A minibinder and its variants against Coil containing protein

The starting design is a helical minibinder of 76 residues that lays its first helix across a mostly helical surface of the target, Coil containing protein. Its second and third helices add contacts on either side. All structures and binding effects described here are predicted by computation, and none has been measured.

Target sequence, which may be one domain of the protein: MTNYEIQQHIDALYRDLNNVEGMDEETARRVYNVDCKSEIIEVIQDEIDTCKAIMQPDLEDDDMDYDALCEVQGLSRYA

Starting binder sequence: SRSMRILAGIFLHNFVENGQGMPDDILRWFRDAGRTTPAAADRRAYIRTIENILAAAPTVSDEARRLAAEAKRIFN

Predicted complex (target, then binder):
């Protein structure tokens, strides 16, 4: 799981956010079985915040936990 | 959880309506959700969200129908 892959996910979430913001309120409530459209928006925003929190600064990778990352071998989402 | 269902639904809806996203990634999200959703009522809520997405779309591609069918099987 690289910073590039996380950023692509964040970019997709911003597109999803824009799509939901343009969605009719009643349609959003019906499709997702929610009380209001803002609940959907909050879910997307929270996922974006989570992704930003796990993204590491690109500071030559000295601060990354490479030992744990390499040992797990689950780096790629293969997405 | 309710947040996970909403998020997975958003990914499916974007694929159905806009052709965006990768089917394999979307299915992986649903599989991860299925592993953590044991209660039958919650599993039915996933199925219902998937069905509502299909019903709301004016047209649904064959690929989107197959993806939705696979996603529903996870929760059945």
């Amino acid at each position: 799981m690289t910073n590039y892959e996380i950023q692509q996910h964040i970019d997709a979430l911003y597109r999803d956010l824009n799509n939901v913001e343009g969605m009719d309120e009643e349609t959003a409530r019906r499709v997702y079985n929610v009380d209001c459209k803002s609940e959907i928006i909050e879910v997307i925003q929270d996922e974006i915040d989570t992704c930003k929190a796990i993204m590491q600064p690109d500071l030559e990778d000295d601060d990354m936990d490479y030992d744990a990352l390499c040992e797990v071998q689950g780096l790629s989402r293969y997405a | 959880s309710r947040s996970m269902r909403i998020l997975a639904g958003i990914f499916l809806h974007n694929f159905v309506e806009n052709g965006q996203g990768m089917p394999d990634d979307i299915l992986r999200w649903f599989r991860d959700a299925g592993r953590t959703t044991p209660a039958a009522a919650d599993r039915r809520a996933y199925i219902r969200t998937i069905e509502n997405i299909l019903a709301a779309a004016p047209t649904v591609s064959d690929e989107a129908r197959r993806l939705a069918a696979e996603a529903k099987r996870i929760f059945n």

On the binder's first helix, Ile6, Leu7 and Ile10 cover a largely nonpolar target patch that includes Ile40, Val43 and Ile44. Polar links surround them: binder Arg2 forms a salt bridge with target Glu39, binder Arg5 and His13 hydrogen-bond to target Tyr32, and binder Asn14 hydrogen-bonds to target Asp16 and Asn19. Every mutation is made in the binder, and each variant is compared with the baseline, meaning the best design up to that point.

The first variant, p.Ile10Met, changes a residue that sits against target Asp16, Tyr32, Ile40 and Ile44. It is predicted to bind far worse. No reliable bound arrangement emerges, so the methionine's contacts are unknown. Both residues are hydrophobic, but methionine reaches farther and may need more room than this spot offers.

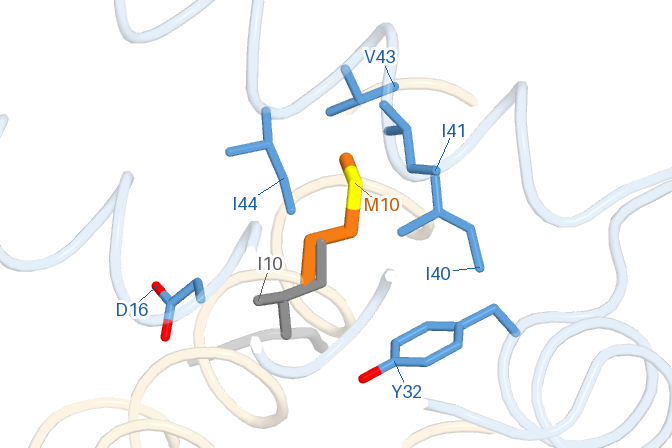
The p.Ile10Met variant is laid onto the earlier pose, with the old side chain gray, the new one orange, and target residues including Asp16, Tyr32, Ile40 and Ile44 blue. Throughout, dashed lines are the polar contacts of just the one model drawn; the text counts only contacts that most of the models share.

On the third helix, p.Asn52Leu replaces an amide that hydrogen-bonds to the backbone of target Arg30 and rests against Val31. The modelled interaction gets much weaker, and the binder cannot be placed with confidence. Leucine is similar in size but its side chain cannot hydrogen-bond, which suggests that the polar link matters.

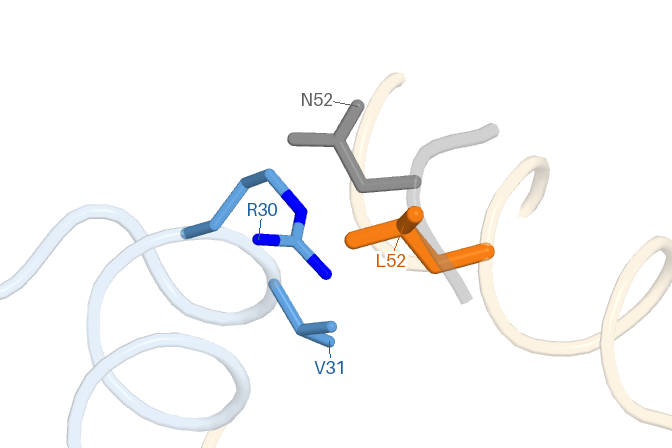
The p.Asn52Leu variant is overlaid on the earlier pose beside target Arg30 and Val31.

In p.Ser3Ile, the residue replaced is a first-helix serine that only grazes target Val43. This variant is a poorer predicted binder, with no dependable pose. The serine's slight contact does not explain the loss, although a bulkier side chain could crowd this edge.

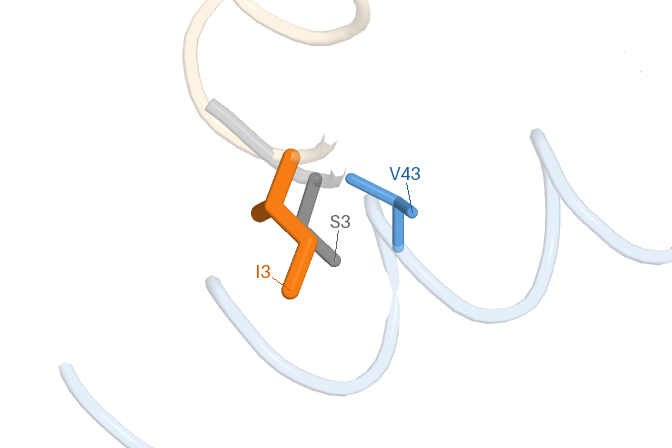
The p.Ser3Ile mutation is shown with target Val43.

Next, p.Ala56Trp enlarges a third-helix residue that just reaches target Val31. Predicted binding stays about the same, and the baseline keeps alanine. The tryptophan does lie against target Thr27 and Val31, so added contact need not bring added benefit.

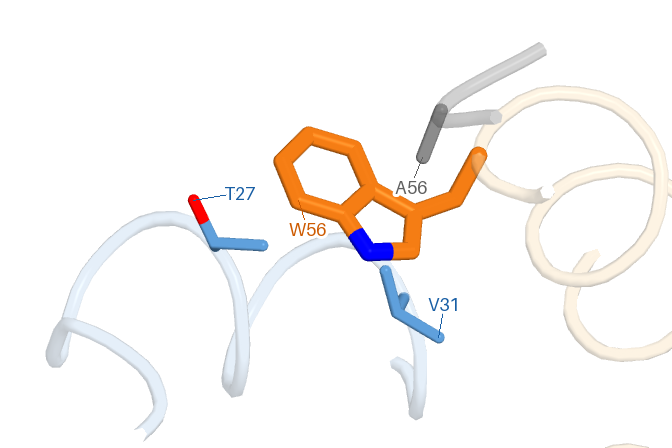
Target Thr27 and Val31 are drawn beside p.Ala56Trp.

On the second helix, p.Thr36Arg changes a threonine that has no consistent contact with the target. The variant is predicted to bind far better and becomes the baseline. Arg36 rests against target Tyr78, while binder Asn52 gains a hydrogen bond to the backbone of target Val31 and binder Ile6 loses its packing against target Glu39. Arginine often pairs well with aromatic rings, but with contacts shifting elsewhere too, the cause of the gain is uncertain.

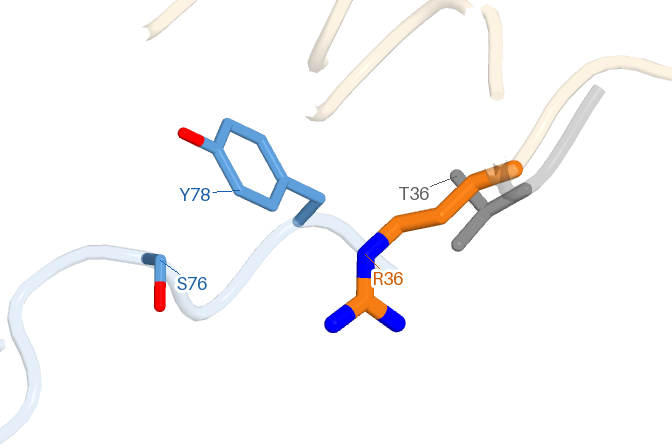
The p.Thr36Arg mutation is shown with target Ser76 and Tyr78.

The pair p.Arg2Tyr + p.Ile10Tyr replaces both the arginine that bridges to target Glu39 and the isoleucine seated among target Asp16, Tyr32, Ile40 and Ile44. Together they are expected to hurt greatly, and no trustworthy complex results. A lost charge pair, crowding by the ring at position 10, or both could be responsible.

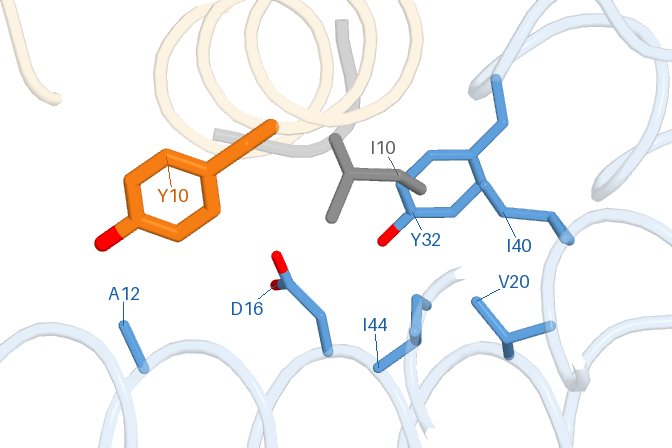
The p.Ile10Tyr mutation is shown among target residues including Asp16, Tyr32, Ile40 and Ile44.

With p.Phe11Arg, a first-helix ring that leans on target His9 and Leu13 gives way to a positive side chain. The modelled interaction is essentially unchanged, so the baseline stands. Arg11 packs against target Asp16 and forms a salt bridge with it. Binder Leu7 picks up target Ile44, while binder Asn52 loses its bond to the target Val31 backbone. This looks like an even trade of nonpolar packing for charge pairing.

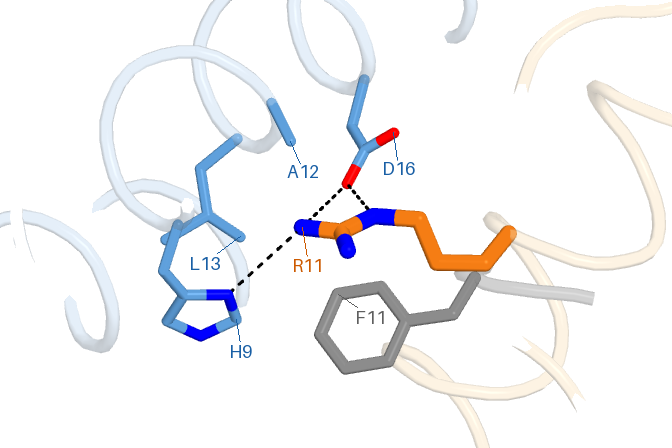
Target His9, Ala12, Leu13 and Asp16 are drawn around p.Phe11Arg.

The variant p.Arg5Trp + p.Gly9Met alters two first-helix partners of target Tyr32: the arginine hydrogen-bonds to the tyrosine's backbone, and the glycine bonds to the tyrosine through its own backbone. The result is a far poorer predicted binder. Trp5 hardly reaches the tyrosine, Met9 packs against it, and binder Asn52 loses both its bond and its packing with target Val31. The added bulk may push this part of the interface apart, though neither mutation can be blamed alone.

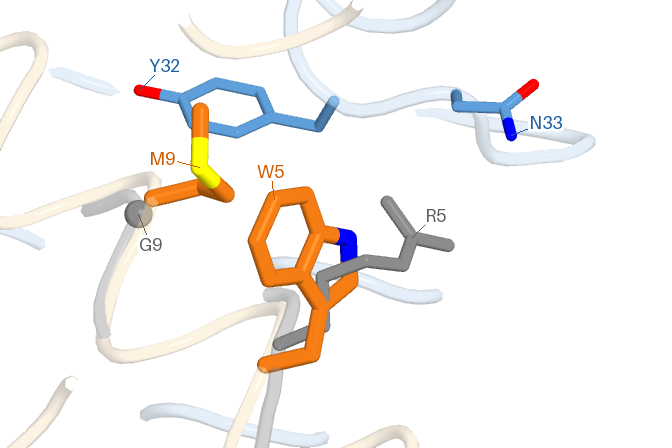
The pair p.Arg5Trp + p.Gly9Met is shown with target Tyr32 and Asn33.

In p.Ile10Ala + p.Phe11Arg, the isoleucine touching target Asp16, Tyr32, Ile40 and Ile44 is shortened, and the phenylalanine on target His9 and Leu13 again becomes arginine. This variant is predicted to bind better, and both mutations enter the baseline. Ala10 only brushes target Asp16, Val20, Tyr32 and Ile44, while Arg11 lies against target Ala12 and Asp16 and forms a salt bridge with the latter.

The effects spread along the interface. Binder Leu7 gains target Ile44, binder Asn14 exchanges its hydrogen bond to target Asn19 for one to the Arg15 backbone, and binder Asn18 takes up target Asn19. Packing is lost between binder Ser3 and target Val43, and between binder Thr49 and target Tyr32. Because p.Phe11Arg alone is neutral, the alanine makes the difference, at least alongside that arginine. A small side chain plausibly lets the helix settle so that its polar neighbors pair more favorably.

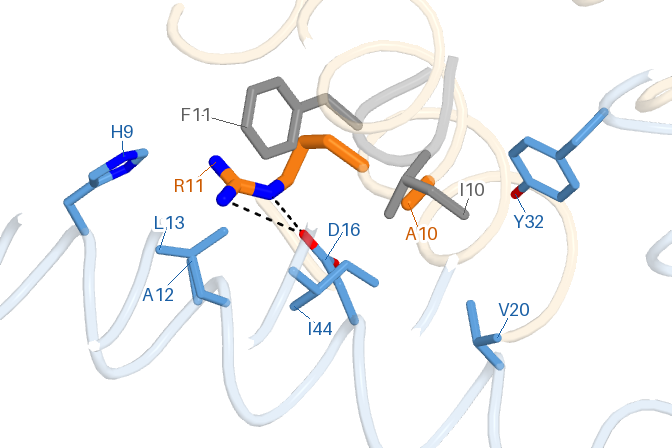
The pair p.Ile10Ala + p.Phe11Arg is shown with target residues including Ala12, Asp16, Val20, Tyr32 and Ile44.

Then p.Ala10Tyr + p.Trp29Asn replaces that lightly touching alanine along with a second-helix tryptophan resting on target His9. The modelled interaction gets far weaker, leaving no reliable pose to inspect. The two effects cannot be separated, but the outcome fits the idea of limited room at position 10.

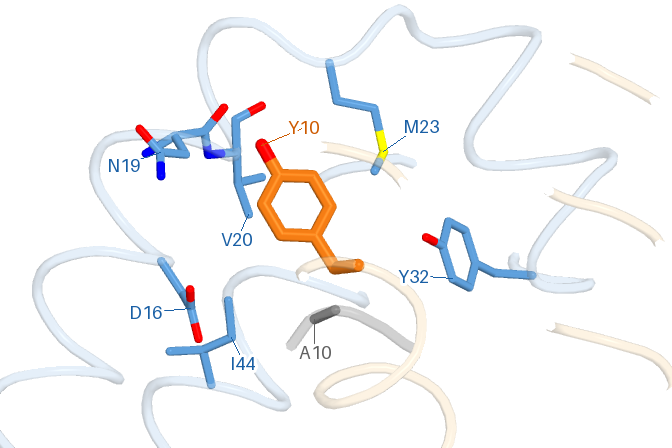
The p.Ala10Tyr mutation is shown with target residues including Asp16, Val20, Met23 and Tyr32.

The mutation p.Arg11His swaps out the arginine that contacts target Ala12 and bridges to Asp16. It is expected neither to help nor to hurt, and arginine stays. His11 packs against target Asp16 and hydrogen-bonds to it, and binder Ala10 now rests on that aspartate too. A hydrogen bond can apparently stand in for the salt bridge.

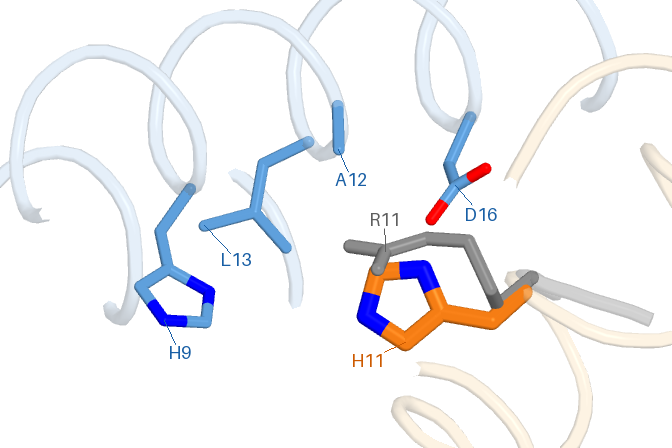
Target His9, Ala12, Leu13 and Asp16 are drawn around p.Arg11His.

With p.Trp29Ile, the large ring against target His9 becomes a smaller, branched hydrophobic group. The modelled interaction gets stronger, making this the new baseline. Ile29 only skims target Leu75, but binder Leu7 now packs against that loop residue. Removing the ring may let the target loop approach the first helix, in which case the benefit is mostly indirect.

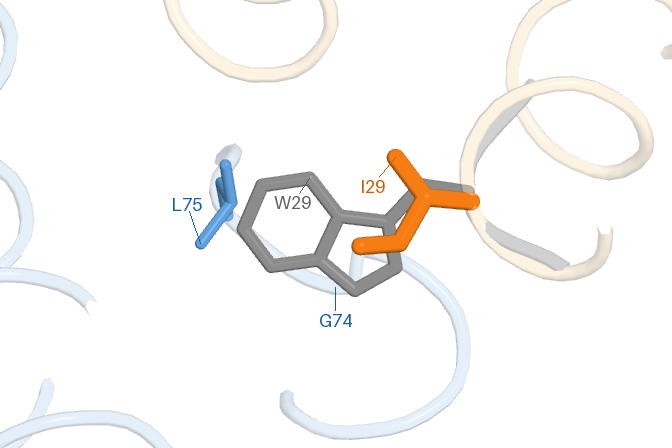
For p.Trp29Ile, the old binder is laid onto the new pose near target Gly74 and Leu75.

In a binder loop, p.Gln20Tyr replaces a glutamine that hydrogen-bonds to target Arg15. Predicted binding holds level, and the mutation is not carried forward. The tyrosine lies against the same arginine, probably replacing the hydrogen bond with packing of similar worth.

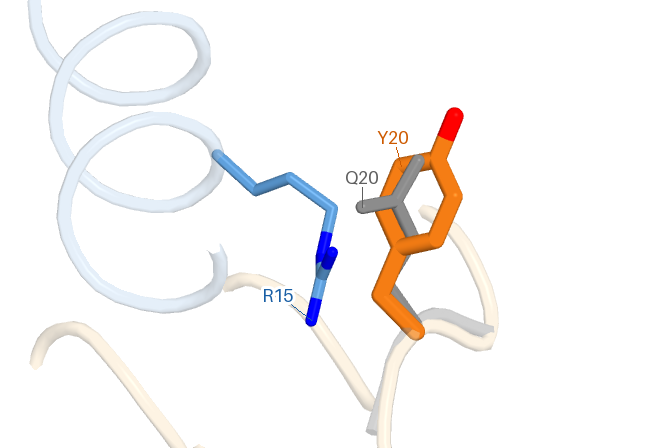
The p.Gln20Tyr mutation is shown with target Arg15.

The charge reversal p.Arg36Glu acts on an arginine that, in the current baseline, makes only glancing contact with target Gln73. The variant is predicted to bind about as well, and the baseline is unchanged. Glu36 has no lasting target contact, and binder Leu7 loses its packing against target Leu75. Positive charge at position 36 thus seems unnecessary in this background.

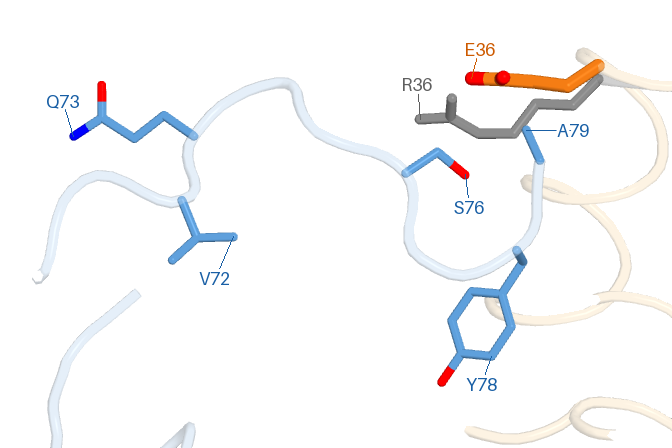
The p.Arg36Glu mutation is shown with target residues including Gln73, Ser76 and Tyr78.

Near the start of the first helix, p.Arg2Lys changes the salt-bridge partner of target Glu39. The modelled interaction barely moves, so arginine is retained. Lys2 forms the same bridge, suggesting that either positive residue serves. Binder Leu7 again loses target Leu75 at no evident cost, so that contact alone is unlikely to explain the gain from p.Trp29Ile.

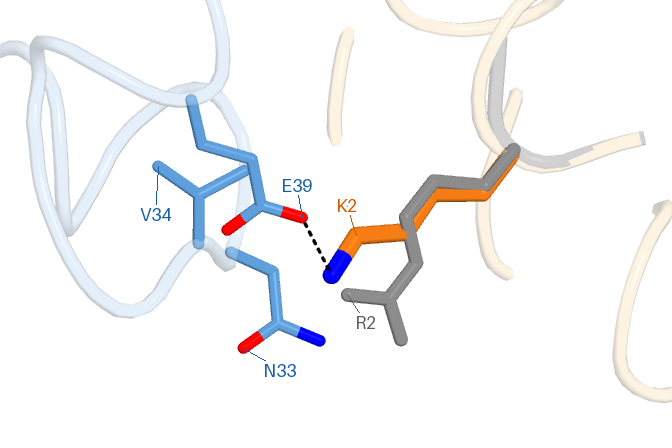
Target Asn33, Val34 and Glu39 are drawn beside p.Arg2Lys.

The mutation p.Arg36Ile puts a nonpolar residue in place of the arginine that grazes target Gln73. Predicted binding is about the same, and the baseline keeps arginine. Ile36 finds no regular partner on the target. Since positive, negative and nonpolar residues now fare alike here, the contacts leave the large earlier gain over threonine unexplained.

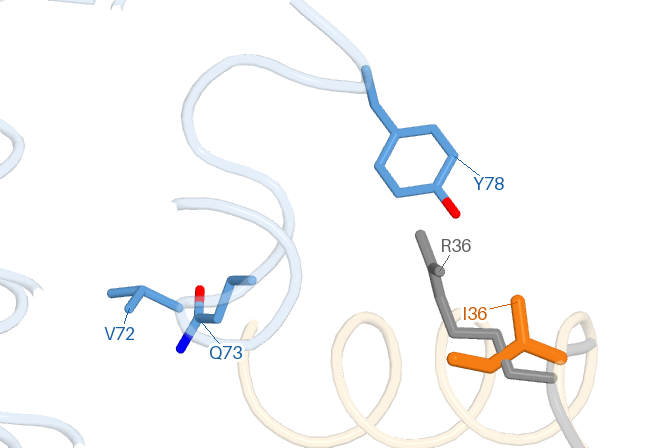
The p.Arg36Ile mutation is shown with target Val72, Gln73 and Tyr78.

The best design of the series carries p.Ile10Ala + p.Phe11Arg + p.Trp29Ile + p.Thr36Arg. It is a far better predicted binder than the start, and its interface is modelled with confidence.

Final binder sequence: SRSMRILAGARLHNFVENGQGMPDDILRIFRDAGRRTPAAADRRAYIRTIENILAAAPTVSDEARRLAAEAKRIFN

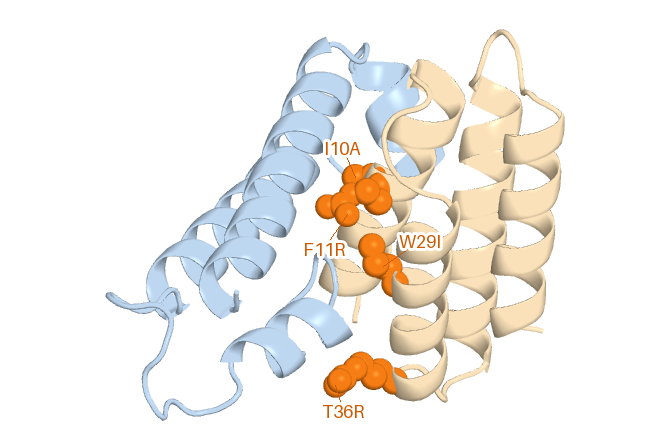
The whole final complex is shown with the target pale blue, the binder pale orange, and the side chains that differ from the start as orange spheres.

Against this target, the predictions favor a first helix with a compact hydrophobic patch and well-placed polar partners. Binder Ile6 and Leu7 together cover target Ile40, Val43 and Ile44, while binder His13, Asn14 and Asn18 supply hydrogen bonds to target Tyr32, Arg15, Asp16 and Asn19, although none of these binder positions is varied here. Arginine or lysine suits binder position 2, opposite target Glu39. Position 10 does best with a small alanine, next to an arginine or histidine at 11 that engages target Asp16. Beyond that helix, the predictions favor binder Asn52 against the target backbone and isoleucine over tryptophan at 29. Position 20 accepts glutamine or tyrosine. At 36, arginine is favored over threonine, though glutamate and isoleucine do as well as arginine in the final background.

The changes to avoid, as modelled, are long or bulky residues at binder position 10, isoleucine at 3, leucine in place of the amide at 52, and the combined replacement of Arg5 and Gly9 with large hydrophobic residues beside target Tyr32. This surface appears to reward a binder that leaves it room and satisfies its polar groups more than one that adds bulk.